# Reading the interface between a minibinder and NADH:FAD oxidoreductase

We begin with a 77-residue minibinder that lays two helices across a surface of strands and loops on its target, NADH:FAD oxidoreductase.

Target sequence: MSRLGASVHLLTSTGAAGRVGATVSSVCSVSDNPPTLLVCLNRTAKVNQIVKTNGVFSINTLIHDHTELSNVFAGQGELPMDERFAKGNWISLATGSPILNSARVSFDCQIKEVSEVGTHSVIFGEVVAARLGEVAPALIYLDRNYHSV

Starting binder: MSEDIKKVVRKIFQFMKKGSLSKAMFIEASDMMLSVSKFYSDIGIEVEEGPEAIEVTIYLKDLEGNKSRNVFRTSLN

Backbone model:
């Protein structure tokens, strides 16, 4: 694990398998051209199969104000998905995947490739739309606690 | 290193060969992918960009303390 911690994001998706969101931190850019990122999702998580079936997802980077959203989408309170989404304000860009209006930055992605690696899927997404939000301190998760930088 | 992991490393490496992924971004992405597997207690990644080829060496230490050195190389045309 990184000593500084990892940025916290909300992964969202919609499509044939329905609307889903989950808190993730295993997100990395892997290409500028075409713009491509990867996300690592545990193969046993429900979000994994839903995102693969939908074929699209978004990554919404959180700011320091988003601790409640992060906890809710990580499963705190075990709320139904509609109630989780009610905690935020969402728009759409290109894929239909929910884009968090207040995110630091959002990347709207089409899945291009999925590789299975041990307990996780490595999902490669081409960024087809993006949205920049207001500049604010990022939400960081380190040592089981939230921080900001 | 398992063949599944080697395939993913090669996919990320192809972006660097094409010039769309920097050395630093390759190291970050590969370290993240290797770390989430939970198979390794130590990961070292070296990238050498030469005039005719890019060579990546990945040093791994598994949870039992066994070490390995894994080399990936591509030619530049």
């Amino acid at each position: 694990m990184s000593r500084l911690g990892a940025s916290v994001h909300l992964l969202t998706s919609t499509g044939a398998a329905g609307r889903v969101g989950a808190t993730v931190s295993s997100v990395c850019s892997v290409s500028d051209n075409p713009p491509t990122l990867l996300v690592c999702l545990n193969r046993t998580a429900k979000v994994n199969q839903i995102v693969k079936t939908n074929g699209v997802f978004s990554i919404n980077t959180l700011i320091h104000d988003h601790t409640e959203l992060s906890n809710v989408f990580a499963g705190q309170g075990e709320l139904p998905m509609d109630e989780r989404f009610a905690k935020g304000n969402w728009i759409s860009l290109a894929t239909g995947s929910p884009i968090l209006n207040s995110a630091r930055v959002s990347f709207d992605c089409q899945i291009k490739e999925v590789s299975e690696v041990g307990t996780h899927s490595v999902i490669f997404g081409e960024v087809v739309a993006a949205r920049l939000g207001e500049v604010a301190p990022a939400l960081i998760y380190l040592d089981r606690n939230y921080h900001s930088v | 290193m398992s063949e599944d992991i080697k395939k993913v490393v090669r996919k990320i490496f192809q972006f660097m060969k094409k010039g769309s992924l920097s050395k630093a971004m390759f190291i970050e992405a590969s370290d993240m992918m290797l770390s989430v597997s939970k198979f390794y207690s130590d990961i070292g990644i070296e990238v050498e960009e030469g005039p005719e080829a890019i060579e990546v060496t990945i040093y791994l230490k598994d949870l039992e303390g066994n070490k390995s050195r894994n080399v990936f190389r591509t030619s530049l045309n």

From the binder's first helix, Val8, Ile12 and Phe15 gather around target Phe124, while Lys11 pairs with target Glu113. In the following loop, binder Ser20 hydrogen-bonds to target Ser31 and Asp32. The second helix covers target Cys28 and extends to target Cys40 and His120.

Every structure and every change in binding here is computed, and none has been confirmed by measurement. We compare each variant with the baseline, meaning the best design so far.

## 1. S20R

In the predictions, S20R appears to compromise binding. Binder Ser20 hydrogen-bonds to target Ser31 and pairs backbones with target Asp32. With arginine, no reliable binding arrangement emerges, perhaps because the long side chain cannot fit where these loops meet. We keep serine.

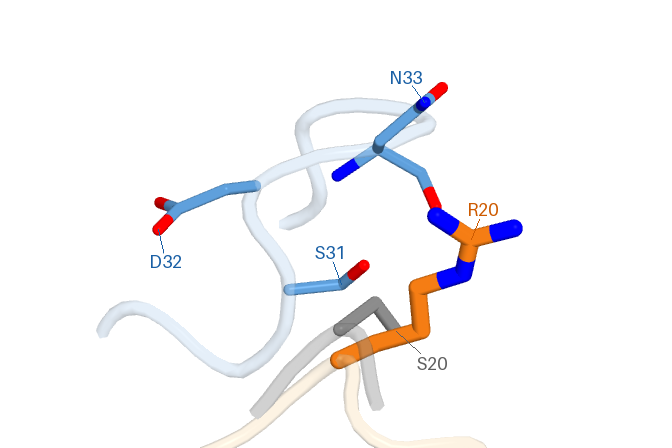
S20R beside target Ser31, Asp32 and Asn33, with the old side chain gray, the new one orange and target residues blue. Dashes in these pictures mark polar contacts in a single prediction; the discussion ignores those that don't recur across predictions.

## 2. F15Y

The F15Y variant is predicted to bind worse. Binder Phe15 rests against target Val30, Ser31 and Phe124, whereas the tyrosine variant cannot be placed with confidence. The added hydroxyl may be costly to bury in this largely nonpolar patch. Phenylalanine stays.

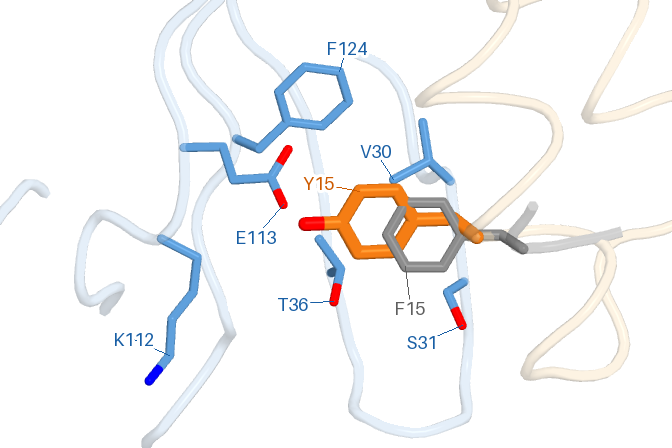
F15Y among target Val30, Ser31, Thr36 and Phe124.

## 3. K38G

K38G yields a binder expected to grip the target far more firmly. Neither residue at this loop position makes a lasting target contact, but neighboring binder Ser37 gains a backbone-to-backbone hydrogen bond with target Thr119. Glycine's flexibility probably lets the chain turn to make that bond. This becomes our baseline.

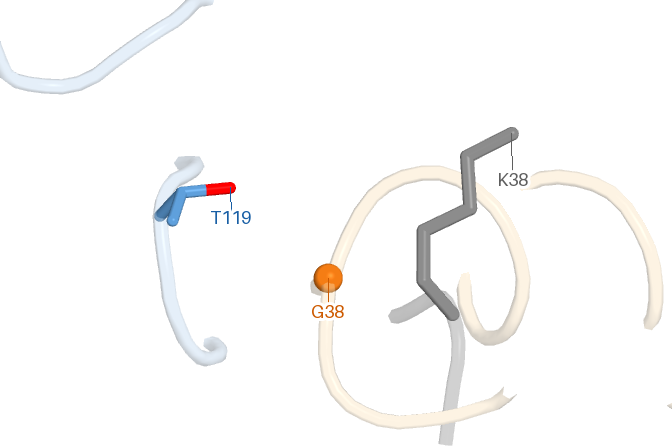
K38G near target Thr119.

## 4. S20R, M32W and V36L

Following S20R, M32W and V36L, the complex shows severely impaired predicted binding. In the baseline, binder Ser20 bonds to target Ser31, Met32 covers target Ser26 through Cys28, and Val36 meets target Cys40 and His120. Enlarging all three leaves no dependable placement. S20R was unfavorable alone, but we cannot apportion the blame, and we keep none.

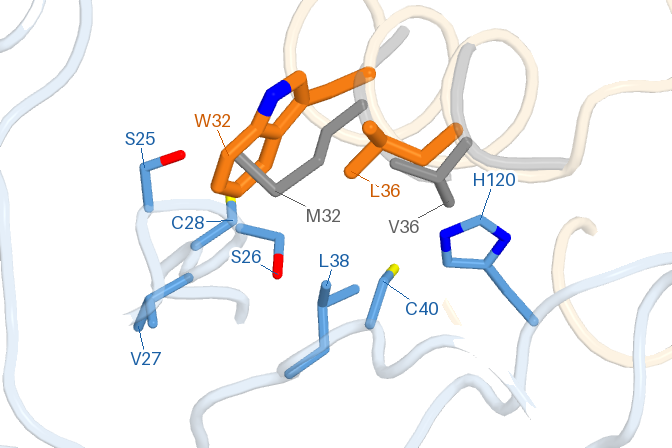
M32W and V36L with target Ser26, Val27, Cys28, Cys40 and His120.

## 5. D4E, K11R and F13L

By computation, D4E, K11R and F13L together appear to boost binding. All lie in the binder's first helix. Glu4 grazes target Val117 as well as Glu116, Arg11 preserves the salt bridge to target Glu113 and contact with target Phe124, and position 13 still has no steady partner. Binder Met33 loses contact with target Val117.

These contacts don't explain the gain, and no single substitution can take credit. All three go forward.

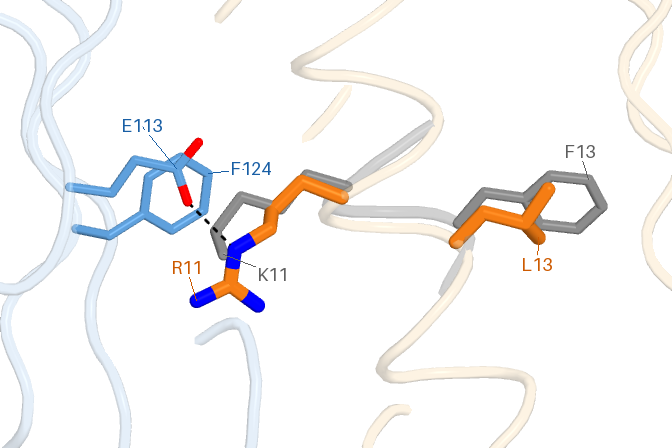
K11R and F13L, shown with target Glu113 and Phe124.

## 6. I12L

The I12L variant is modelled as binding better. This first-helix position keeps target Phe124 and trades target Leu38 for Val30. Meanwhile, binder Glu4 settles against target Glu116, binder Val8 reaches target Val122, and binder Lys18 bonds to the backbone of target Asn33. Moving the side chain's branch may seat the whole helix better. Leucine joins the baseline.

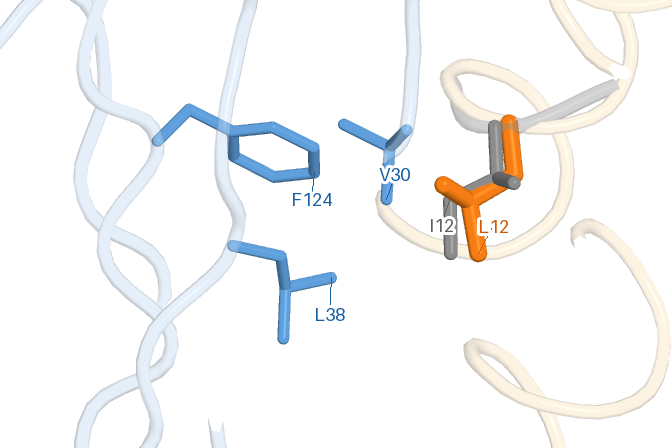
I12L with target Val30, Leu38 and Phe124.

## 7. T74I

T74I gives a binder predicted to hold on about as firmly as the baseline. The position lies in the binder's third strand, where neither residue steadily touches the target. We retain threonine.

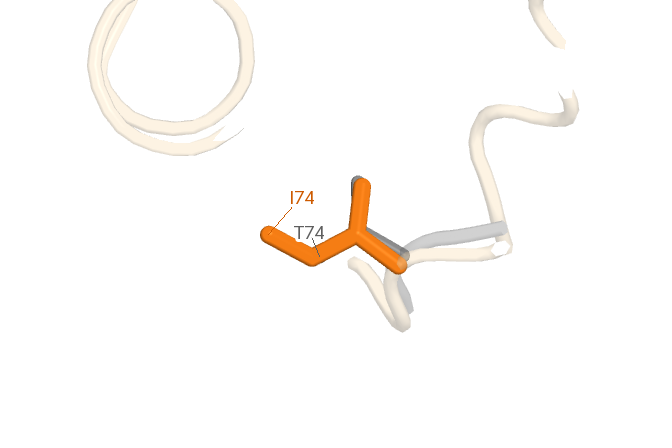
T74I, with no target residue close enough to draw.

## 8. L21I

After L21I, computed binding is impaired. This binder loop residue still touches target Val30, but its neighbor Ser20 loses its hydrogen bond to target Ser31, and bonds to the backbone of target Asn33 instead of packing against that residue. Binder Phe15 also loses target Thr36. Branching near the backbone may distort the loop, so leucine stays.

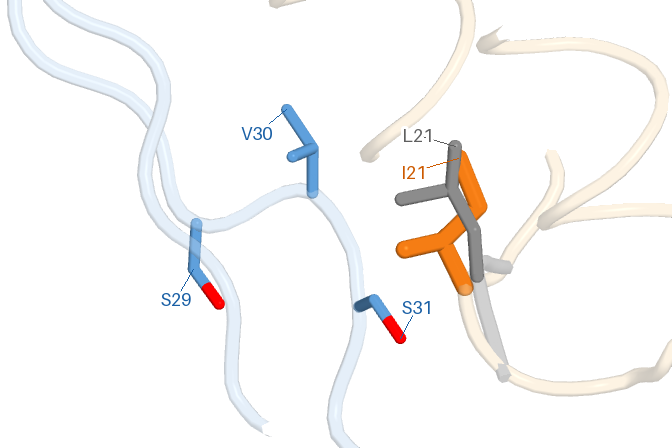
L21I beside target Ser29, Val30 and Ser31.

## 9. E28I

In the models, E28I appears to weaken binding. Glu28, on the binder's second helix, lies against target Cys28, which isoleucine only brushes. Further along, binder Met32 loses target Cys40 and binder Met33 loses target Val122, suggesting a less snugly seated helix. The baseline stands.

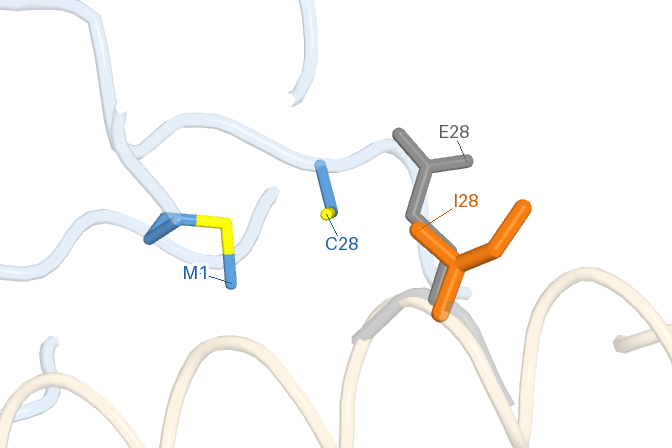
E28I near target Met1 and Cys28.

## 10. M32I

The M32I variant is expected to bind about equally well. On the second helix, isoleucine keeps target Ser26 and Cys28 but gives up methionine's contacts with target Val27 and Cys40. Binder Val8 also loses target Val122 and Phe124. The contacts don't explain why these losses are tolerated. We keep methionine.

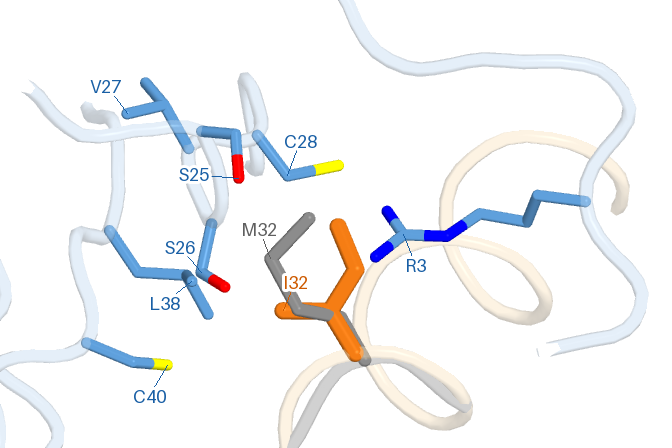
M32I with target Ser26, Val27, Cys28 and Cys40.

## 11. F15W, S20A and L21F

F15W, S20A and L21F yield a binder with a much weaker predicted grip. Both new aromatic residues keep their predecessors' partners. Binder Ala20 retains the backbone bond to target Asp32 but loses target Ser31 and Asn33. Binder Val8 and Arg11 come away from target Phe124, and Val8 from target Val122.

Added bulk, the missing hydroxyl or both could be responsible. None goes forward.

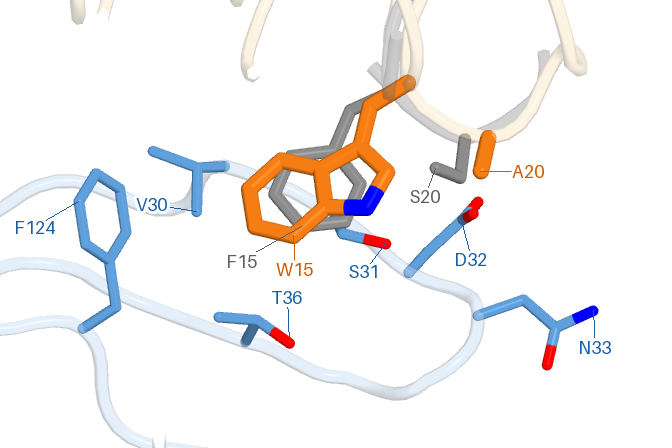
F15W and S20A with target Val30, Ser31, Asp32, Asn33 and Phe124.

## 12. V8M, R11Y and M32D

Following V8M, R11Y and M32D, modelled binding falls sharply. In the baseline, binder Val8 and Arg11 both touch target Phe124, Arg11 pairs with target Glu113, and Met32 covers the patch around target Cys28. The variant has no convincing bound position. Burying aspartate's charge is a plausible cost, though it isn't tested alone. We set all three aside.

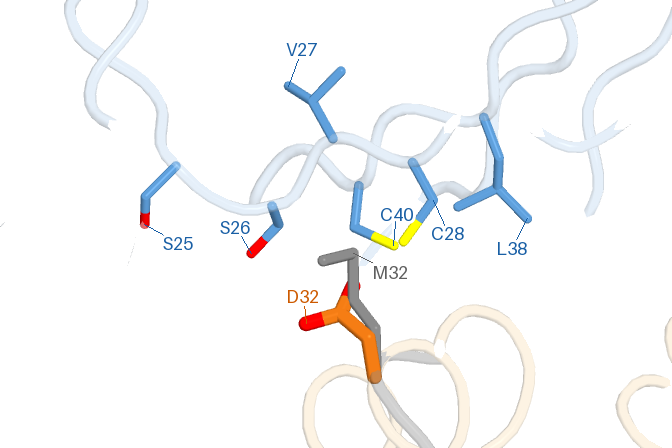
M32D, with the variant laid onto the baseline's pose, near target Ser26, Val27, Cys28 and Cys40.

## 13. E28L

By prediction, E28L appears to compromise binding severely. Leucine keeps glutamate's contact with target Cys28 and adds target Met1. Yet, as with isoleucine, binder Met32 and Met33 lose target Cys40 and Val122, respectively. Both branched, nonpolar replacements may unsettle the helix, although the contacts don't tell us why leucine costs more. Glutamate stays.

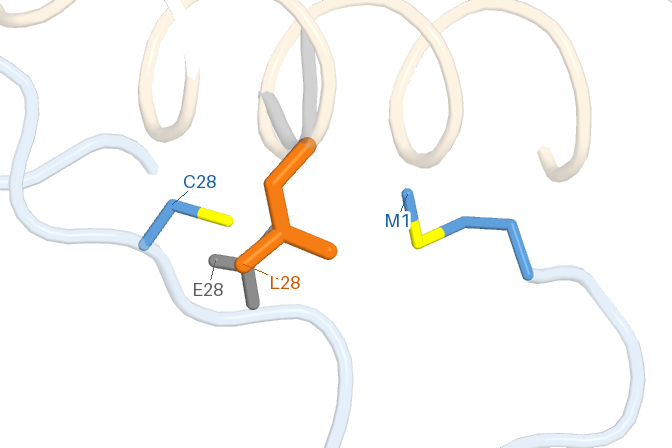
E28L near target Met1 and Cys28.

## 14. G38L

The G38L variant is computed to bind worse. Leucine leans on target Thr119, which glycine hardly reaches, but binder Ser37 loses its backbone bond to that threonine, and binder Met33 loses target Val117. With both lysine and leucine lacking that bond, the case for backbone flexibility grows. We keep glycine.

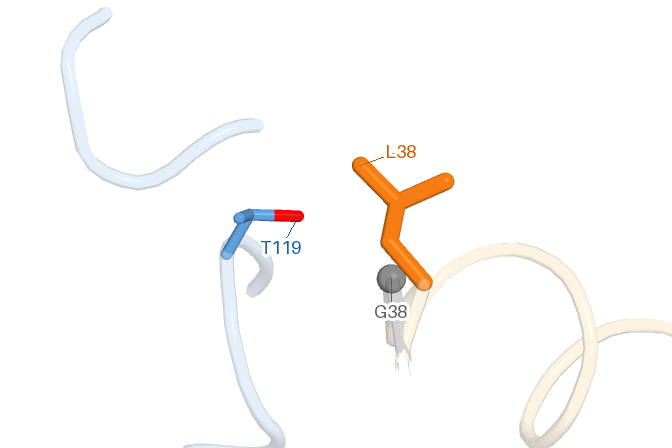
G38L beside target Thr119.

## 15. R11I

R11I gives a binder expected to grip about as firmly as the baseline. Isoleucine cannot form arginine's salt bridge with target Glu113, but it packs against that residue and target Phe124. Nonpolar contact may compensate, or the bridge may contribute little. Arginine remains.

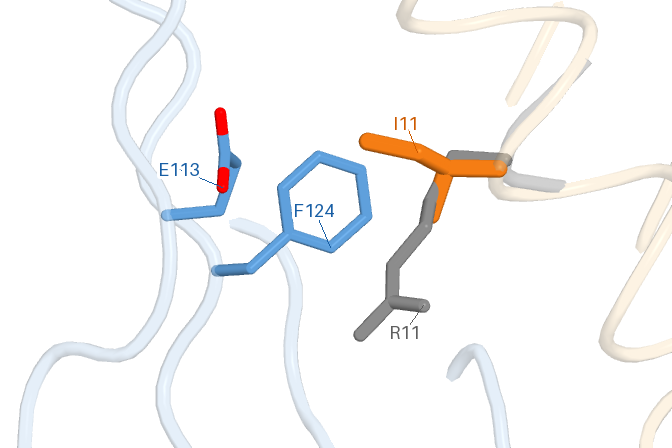
R11I with target Glu113 and Phe124.

## 16. L12Y

After L12Y, the complex shows greatly impaired predicted binding. Tyrosine keeps target Phe124 and switches from target Val30 to Leu38. Binder Val8 loses target Val122, and both Val8 and Arg11 lose target Phe124. Isoleucine also touched target Leu38, so the larger problem is probably the bulky ring displacing its helix neighbors. Leucine stays.

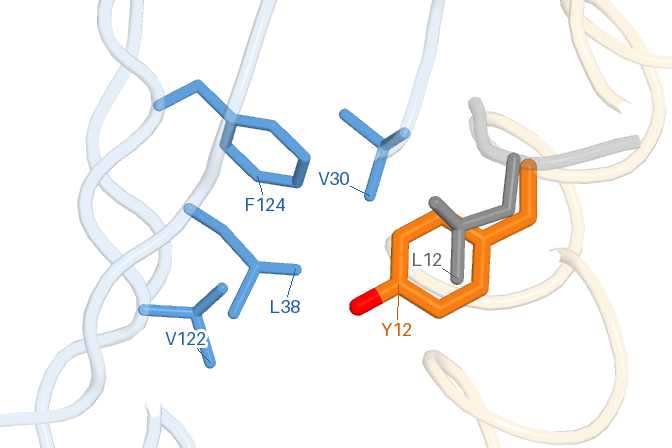
L12Y among target Val30, Leu38, Val122 and Phe124.

## 17. V8E

In the calculations, V8E appears to weaken binding greatly. Binder Val8 sits on target Val122 and Phe124. Glutamate still touches the latter and hydrogen-bonds to target Ser115, but brings negative charge close to target Glu113. The binder shifts, and its Glu4, Leu12 and Phe15 lose target Glu116, Phe124 and Val30, respectively. Repulsion is a likely contributor. We retain valine.

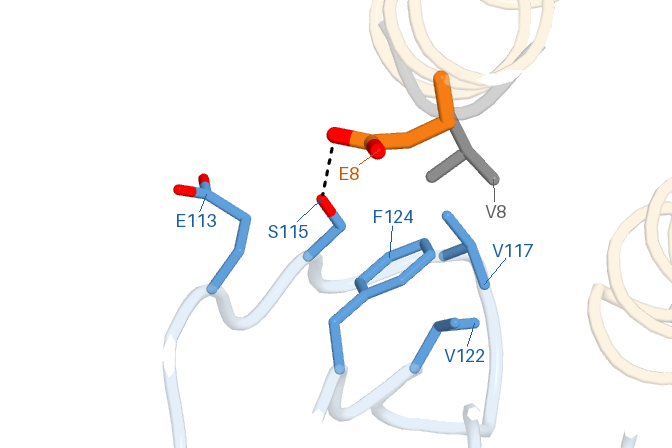
V8E with target Glu113, Ser115, Val122 and Phe124.

## 18. K7H

The K7H variant is predicted to bind about equally well. Lys7, on the binder's first helix, forms a salt bridge with target Glu113. Histidine hydrogen-bonds to and rests against the same residue, apparently a fair exchange. The baseline keeps lysine.

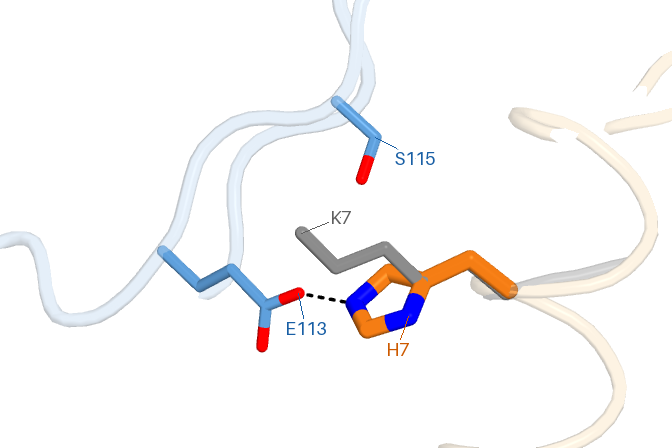
K7H near target Glu113 and Ser115.

## 19. M25V, A29Q and V36I

M25V, A29Q and V36I yield a binder modelled as gripping far less firmly. Along the baseline's second helix, Met25 skims target Ser29, Ala29 meets target Cys28, and Val36 fits against target Cys40 and His120. The variant cannot be placed reliably. Crowding at binder position 29 or 36 is possible, but neither is isolated. We keep none.

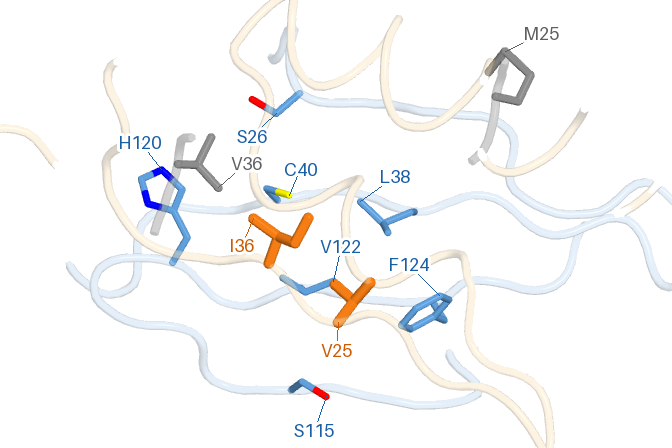
V36I and M25V, with the variant laid onto the baseline's pose, shown with target Leu38, Cys40, His120 and Val122.

## What this target wants

The best design carries D4E, K11R, I12L, F13L and K38G. It is predicted to bind far better than the start, with a confidently modelled interface.

Final binder: MSEEIKKVVRRLLQFMKKGSLSKAMFIEASDMMLSVSGFYSDIGIEVEEGPEAIEVTIYLKDLEGNKSRNVFRTSLN

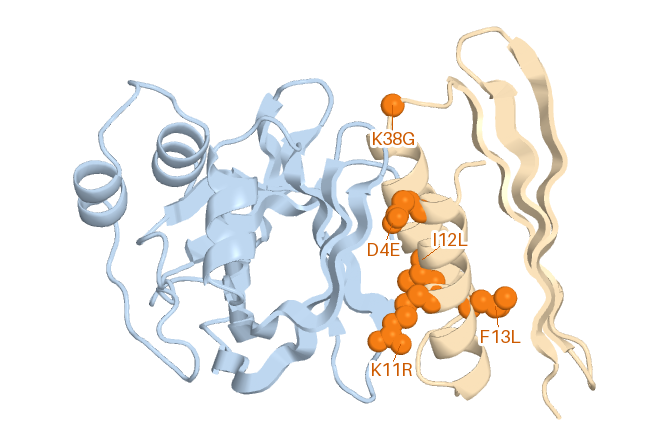
The whole final complex, with the target pale blue, the binder pale orange and side chains that differ from the start as orange spheres.

The predictions favor a closely fitted nonpolar face around target Val30, Val122 and Phe124, supplied by binder Val8, Leu12 and Phe15. They disfavor negative charge at binder position 8 and tyrosine at 12 or 15. Binder positions 7 and 11 are more forgiving, since either salt bridge to target Glu113 can be replaced individually.

In the binder's loops, they favor small, polar Ser20 beside target Ser31 and Asp32, Leu21 against target Val30, and Gly38, which seems to let binder Ser37 pair backbones with target Thr119.

On the binder's second helix, they favor glutamate over isoleucine or leucine at 28, and accept methionine or isoleucine at 32, over target Cys28. Compact binder Ala29 and Val36 are sensible to retain, although their replacements were tested only in combinations. Throughout, the predictions caution against gaining one local contact at the expense of the packing and backbone bonds around it.